Scientist: The target is a response regulator, with this sequence: MTYTMLIVDDSRVSRLMIRTLVATQRPHWHFLEASNTQEAIDHAIRESIQLAAMDLNTSSIDGFEAARQLHALQDDTKIVLLTANVEQSVRERAQHAQLHFIGKPVTEQTVADMLAIAEG

The starting binder is a nanobody, numbered sequentially rather than by an antibody scheme: QVQLVESGGGLVQAGGSLRLSCAASGFDGRVWRMEWYRQAPGKEREGVARIVDDGHGTRYADSVKGRFTISRDNAKNTVYLQMNSLKPEDTAVYYCNVVIVLVNYRVEEYWGQGTQVTVSA

Computed backbone of the complex, before any changes:
């Protein structure tokens, strides 16, 4: 099984950091990048995705809406929302949507947590 | 505006067959996935069968494998569920579920109103 990870964030620097940290631990994974929801959906139409890491809110991305659309296309995909906003209401919304939630900044430990979600 | 038209339900004796259909219309885009769900009285709604665009993505609930067959006609945007060797425990309201990718890459999900299937002993 080829493991494909999609990284959705409008910041190229953020995507590179996440990709680099994950690839250090999983060098054989295939990586896809999207700077907005439309690019993410375009990838999901063409390829099976096992893990998606999505920035929760930016000027270009509504992470909950992007996750909803991705799950409508591929309901087996594990989705991790990334945010600096750790308010309880955001946690509860993620749990009700069956989404995983990880706080920024992304570190080696948060990558280990993502990999456990993807591979568990 | 998207419309789903379900048909084919009814009353049948155990061991009999029924064929459900669900036709989707009123959109500009492509049907990505079509599914059948069912809900028996007092139970949660469960997935029964699904088919994705080219047929490679067919899946069945364990309780219906070998008895039910899902298929689709892309020219008509219609999904079919052939239900053979029906059992009383197949009695439920059957719901069509359709995922559509619109031409602007907006992904939308729609549910039918349901059609009753009743299997008598």
């Amino acid at each position: 099984m080829t493991y494909t990870m999609l990284i959705v964030d409008d910041s190229r620097v953020s995507r590179l950091m996440i990709r680099t940290l994950v690839a250090t631990q999983r060098p054989h994974w295939h990586f896809l990048e999207a700077s907005n929801t439309q690019e993410a959906i375009d990838h999901a139409i063409r390829e099976s995705i096992q893990l998606a890491a999505m920035d929760l809110n930016t000027s270009s991305i509504d992470g909950f809406e992007a996750a909803r659309q991705l799950h409508a296309l591929q309901d087996d995909t594990k989705i991790v929302l990334l945010t600096a906003n750790v308010e309880q209401s955001v946690r509860e919304r993620a749990q009700h949507a069956q989404l995983h939630f990880i706080g920024k900044p992304v570190t080696e430990q948060t990558v280990a947590d993502m990999l456990a979600i993807a591979e568990g | 505006q998207v419309q789903l038209v379900e048909s084919g339900g009814g009353l049948v004796q155990a061991g009999g067959s029924l064929r459900l259909s669900c036709a989707a219309s009123g959109f500009d885009g492509r049907v990505w996935r079509m599914e059948w769900y069912r809900q028996a009285p007092g139970k949660e709604r469960e997935g029964v069968a699904r088919i994705v665009d080219d047929g490679h993505g067919t899946r069945y609930a364990d309780s219906v494998k070998g008895r039910f067959t899902i298929s689709r006609d892309n020219a008509k945007n219609t999904v079919y569920l052939q239900m053979n060797s029906l059992k009383p425990e197949d009695t439920a309201v059957y719901y069509c579920n359709v995922v559509i990718v619109l031409v602007n890459y907006r992904v939308e999900e729609y549910w039918g109103q349901g059609t009753q299937v009743t299997v008598s002993a």

Where do they meet?

Colleague: All structures and binding changes here come from computation, not measurement. The site is mostly helical, with the target's nonpolar Ile41, Ile45, Ala72 and Leu73 among its polar Gln38, Asp42, Glu65, Arg68 and Gln69, plus Asp75 on a loop. From the binder's CDR1, Trp32 rests against target Ile45 and Leu73, and Arg33 hydrogen-bonds to the target backbone. CDR2 supplies salt bridges, while CDR3 lies against the helices.

Scientist: Binder Val101 grazes target Ile45 and Leu73, and binder Arg106 forms a salt bridge with target Glu65, close to the like-charged Arg68. Does V101Y/R106H leave affinity intact?

Colleague: No, predicted affinity drops. No reliable pose emerges, so the loss of that bridge is only a possible cause.

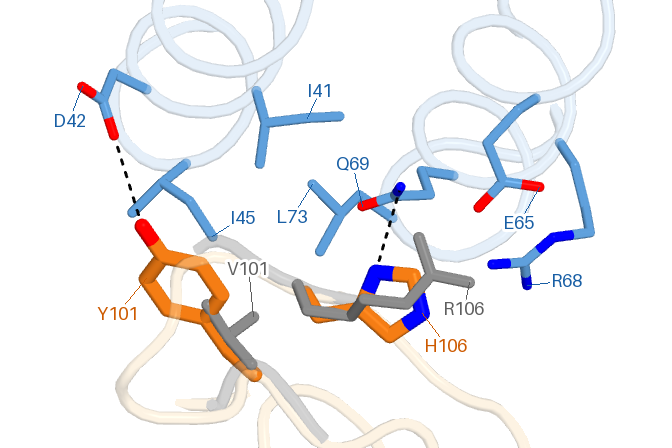
V101Y/R106H near target Ile45, Glu65, Arg68 and Leu73, with old side chains gray, new ones orange and target residues blue. Only one of the repeated predictions is pictured each time, with dashes for its possible hydrogen bonds; a bond that most other predictions lack is treated as absent in the text.

Scientist: Can you tell me whether V101S/R106Q, at the same two positions, damages the interface?

Colleague: Yes, predicted binding suffers badly. The binder's placement is uncertain, but glutamine cannot form a salt bridge and serine offers less nonpolar surface, so either might contribute.

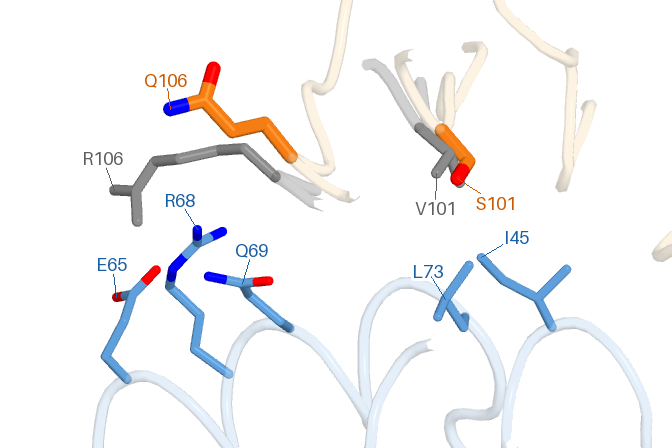
V101S/R106Q near target Ile45, Glu65, Arg68 and Leu73.

Scientist: R30G/R106D changes that bridging arginine along with binder Arg30, which brushes target Ile45. Good idea or bad idea for binding?

Colleague: Bad idea; modelled binding drops sharply, with no dependable pose. Aspartate may repel target Glu65, and glycine may loosen CDR1.

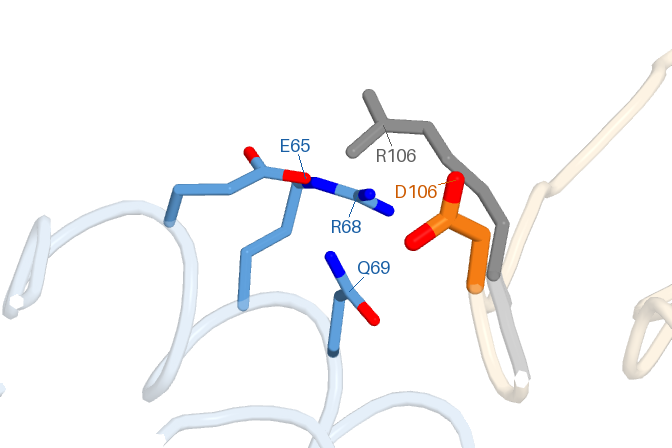
R106D with target Glu65, Arg68 and Gln69.

Scientist: Binder Tyr105 lies against target Gln38 and Asp42. Binder Val107 nestles among target Ile41, Gln69 and Leu73, with backbone hydrogen bonds to Arg68 and Gln69. Would Y105R/V107D outcompete the baseline?

Colleague: No, it is predicted to lose by a wide margin. Its contacts are unresolved, but burying a charge in valine's largely nonpolar spot would probably be costly.

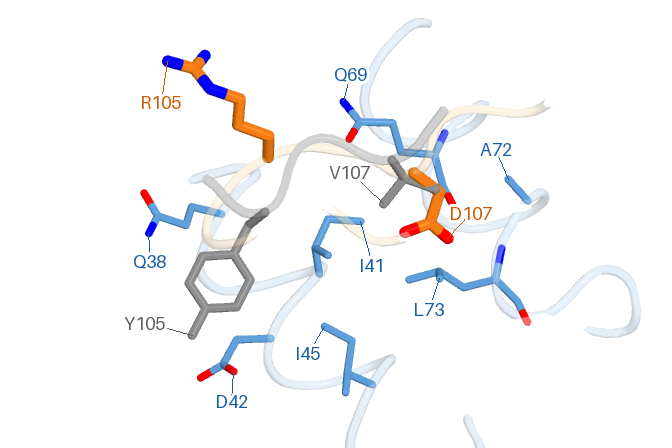
Y105R/V107D laid onto the baseline's pose, with target Ile41, Asp42, Gln69 and Leu73.

Scientist: V52N/Y105R replaces the same tyrosine, plus binder Val52, which has no lasting target contact. Is affinity left intact?

Colleague: Predicted affinity actually increases, and this candidate becomes the baseline. Binder Arg105 forms a salt bridge with target Asp42, and binder Arg33 gains a hydrogen bond to the backbone of target Leu73. Binder Asn52 makes no steady contact, so the charge pair is the likelier explanation, though neither edit is isolated. This also casts suspicion on V107D in the previous candidate.

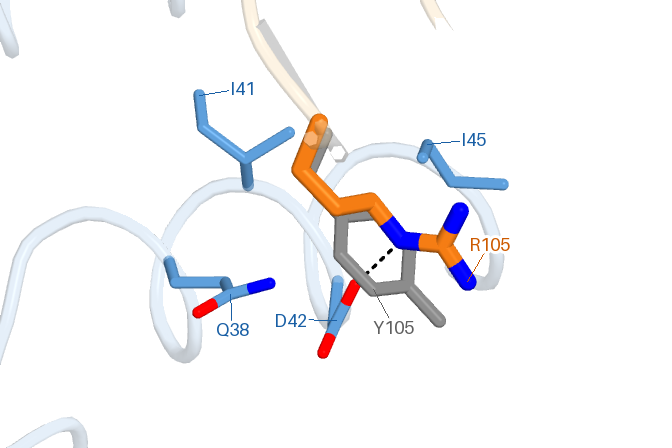
Y105R with target Gln38, Ile41, Asp42 and Ile45.

Scientist: Binder Arg50 forms a salt bridge with target Asp75, and binder Glu108 just reaches target Arg68. Does R50T/E108A damage the interface?

Colleague: Yes, binding is expected to suffer. Neither new residue keeps a target contact. Binder Arg59 picks up a bridge to target Asp75, apparently without making up the loss.

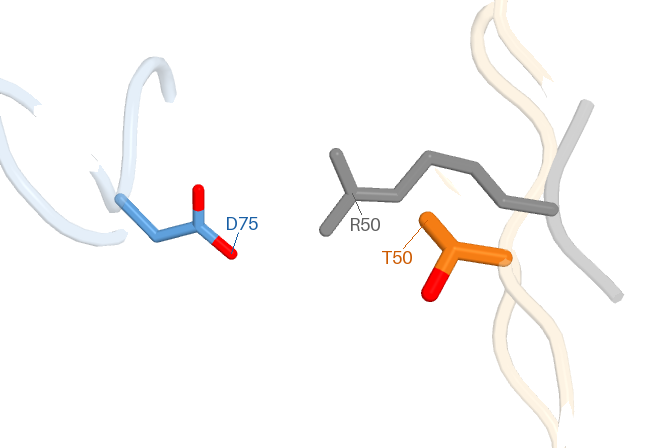
R50T with target Asp75.

Scientist: How about R105M/E108Y, changing that glutamate and the arginine paired with target Asp42: good idea or bad?

Colleague: Bad idea; computed binding drops. Binder Met105 leans on target Asp42 and Ile45, while binder Tyr108 only skims target Arg68. Packing seems a poor substitute for the salt bridge, although losing the glutamate may matter too.

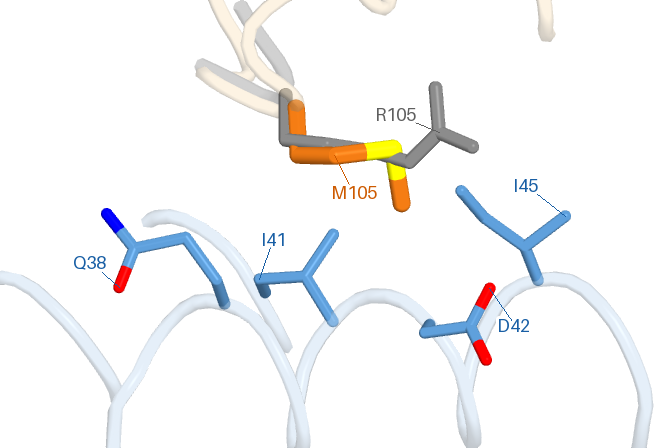
R105M with target Gln38, Ile41, Asp42 and Ile45.

Scientist: Binder Arg30 and Asn104 lightly touch target Ile45 and Gln38, respectively. Would R30G/N104D outcompete the baseline?

Colleague: No, the prediction puts it far behind, without a trustworthy pose. Such faint contacts don't explain a loss that large, though a change in loop shape might.

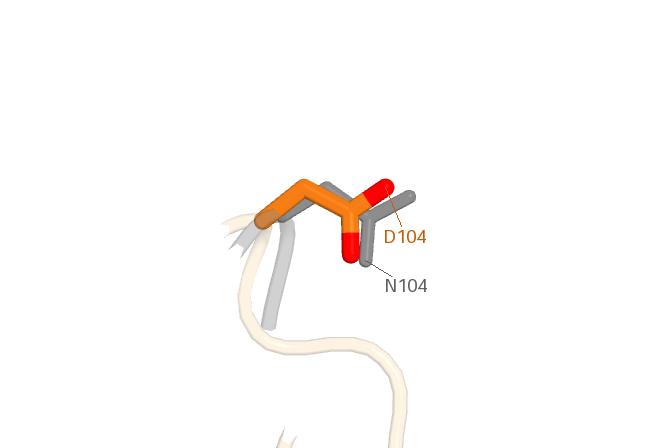
N104D, with no target residue close enough to draw.

Scientist: R30T/V107L alters the arginine beside target Ile45 and the valine against target Ile41, Gln69 and Leu73. Does it leave affinity intact?

Colleague: No, predicted affinity falls steeply, and the pose is unclear. Leucine keeps the nonpolar character but may be too large for the space. The threonine could also be responsible.

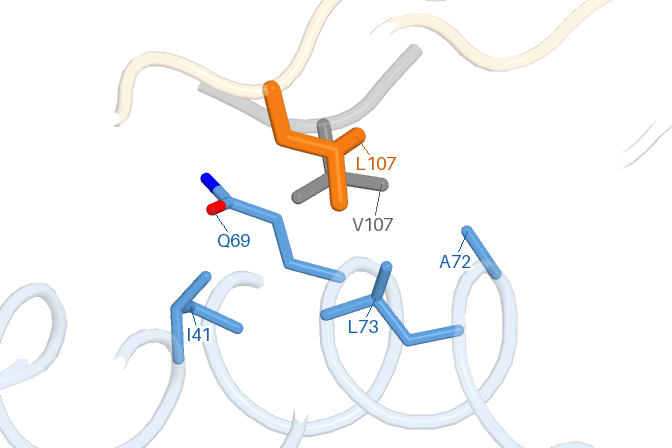
V107L with target Ile41, Gln69, Ala72 and Leu73.

Scientist: Can you say whether V107K/E108W, replacing that valine and the glutamate near target Arg68, harms the interface?

Colleague: Yes, modelled binding suffers heavily. There is no convincing pose to inspect, but a long, charged lysine probably fits valine's niche poorly, and tryptophan adds bulk next door.

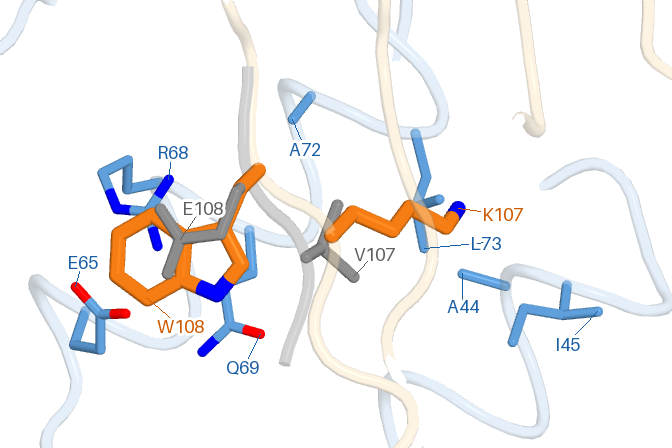
V107K/E108W laid onto the baseline's pose, with target Glu65, Arg68, Gln69 and Leu73.

Scientist: Binder Arg30 grazes target Ile45, while binder Asp54 has no steady partner on the target. R30F/D54R: good idea or bad?

Colleague: Good idea; predicted affinity rises, and both edits join the baseline. Binder Phe30 settles against target Ile45, and binder Arg54 hydrogen-bonds to that residue's backbone. An aromatic ring suits isoleucine's nonpolar surface, and arginine is a long hydrogen-bond donor, so either or both could help.

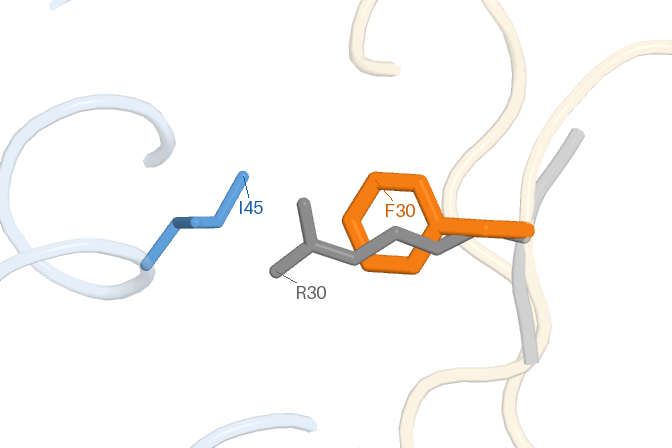
R30F with target Ile45.

Scientist: Binder Asp28 makes no lasting target contact, and binder Asn104 brushes target Gln38. Would D28T/N104D outcompete the baseline?

Colleague: Plausibly not; they look evenly matched in the predictions, so the baseline stays. The contacts are essentially unchanged. This hints that glycine was the trouble in R30G/N104D, although the baseline differs.

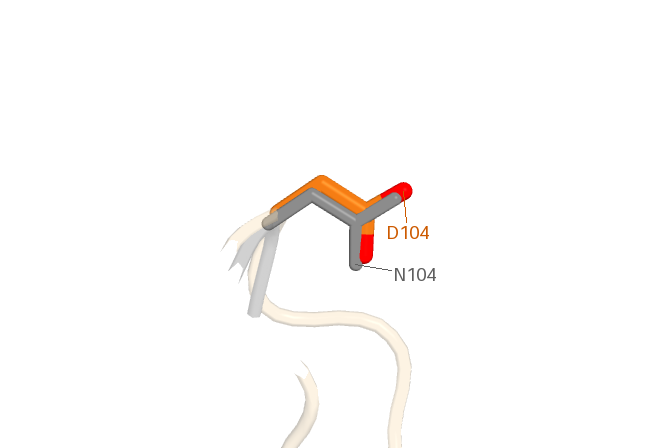
N104D, with no target residue near enough to show.

Scientist: Binder Arg50 pairs with target Asp75, and binder Val99 sits against target Ala72. Does affinity survive R50Q/V99H?

Colleague: No, computed affinity drops a long way, leaving no reliable pose. Glutamine gives up the charge pair, and histidine may crowd the alanine.

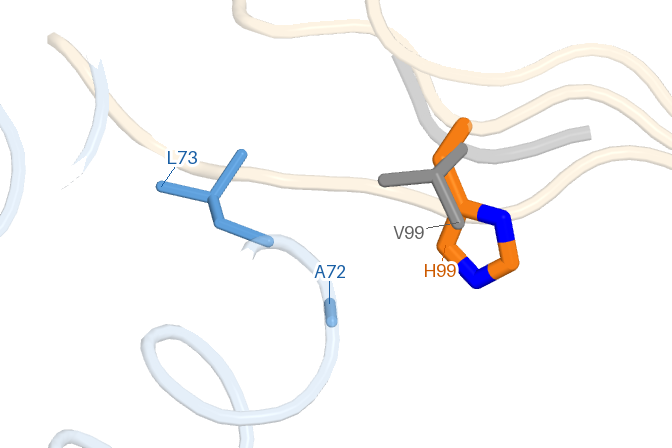
V99H with target Ala72 and Leu73.

Scientist: Binder Arg105 now lies along target Gln38, Ile41 and Ile45 while bridging to Asp42. Does R50F/R105L, which also replaces the partner of target Asp75, damage the interface?

Colleague: Yes, binding is predicted to suffer greatly. The new contacts are uncertain, but neither nonpolar side chain can form a salt bridge with an aspartate, which plausibly explains the loss.

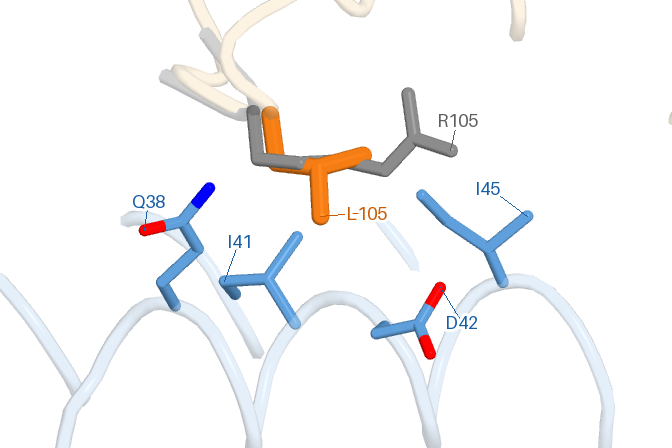
R105L with target Gln38, Ile41, Asp42 and Ile45.

Scientist: Neither Asp28 nor Leu102 of the binder touches the target consistently. D28T/L102Y: good idea or bad?

Colleague: Good idea; predicted affinity rises, and this candidate becomes the baseline. Neither new residue holds a target contact, so the contacts don't explain the gain.

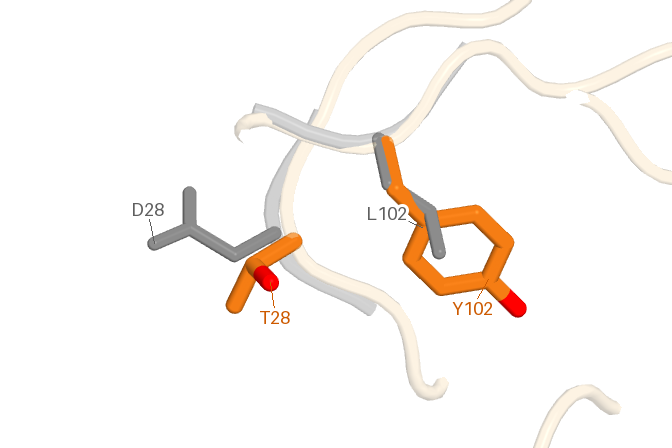
D28T/L102Y, with no target residue close enough to draw.

Scientist: Which design is best overall?

Colleague: That one, carrying D28T/R30F/V52N/D54R/L102Y/Y105R. Its predicted binding is far better than the starting design's, with moderate confidence in the modelled interface. Its sequence is: QVQLVESGGGLVQAGGSLRLSCAASGFTGFVWRMEWYRQAPGKEREGVARINDRGHGTRYADSVKGRFTISRDNAKNTVYLQMNSLKPEDTAVYYCNVVIVYVNRRVEEYWGQGTQVTVSA

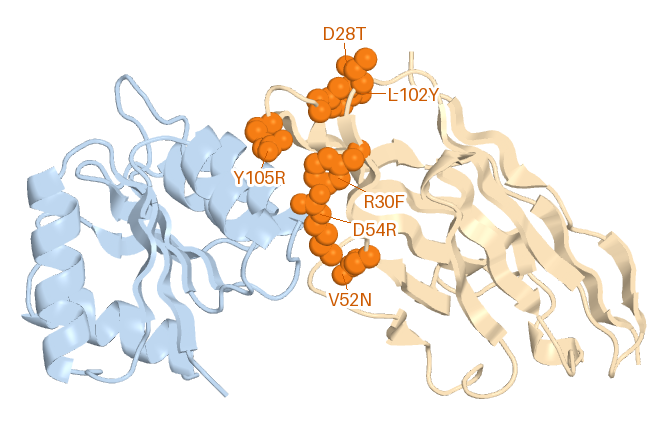
The final complex, with the target pale blue, the binder pale orange and side chains that differ from the start as orange spheres.

Scientist: So what does this target want from a binder?

Colleague: The predictions favor close nonpolar packing flanked by charge pairs. The binder's aromatic Phe30 and Trp32 cover target Ile45, with the tryptophan also reaching Leu73. Its compact Val99 meets target Ala72, and its Val107 fits against target Ile41, Gln69 and Leu73. Binder Arg33 hydrogen-bonds to the backbone of target Ala72 and Leu73.

Around that patch, binder Arg50, Arg105 and Glu108 pair with target Asp75, Asp42 and Arg68, respectively. Binder Arg106 also looks worth keeping, since every candidate replacing it loses, although its bridge is not among the final contacts.

Because the edits come in pairs, individual blame is tentative. Still, the predictions argue against removing those binder charges, adding bulk at 99, putting charge or bulk at 107, or shrinking 30 to glycine or threonine.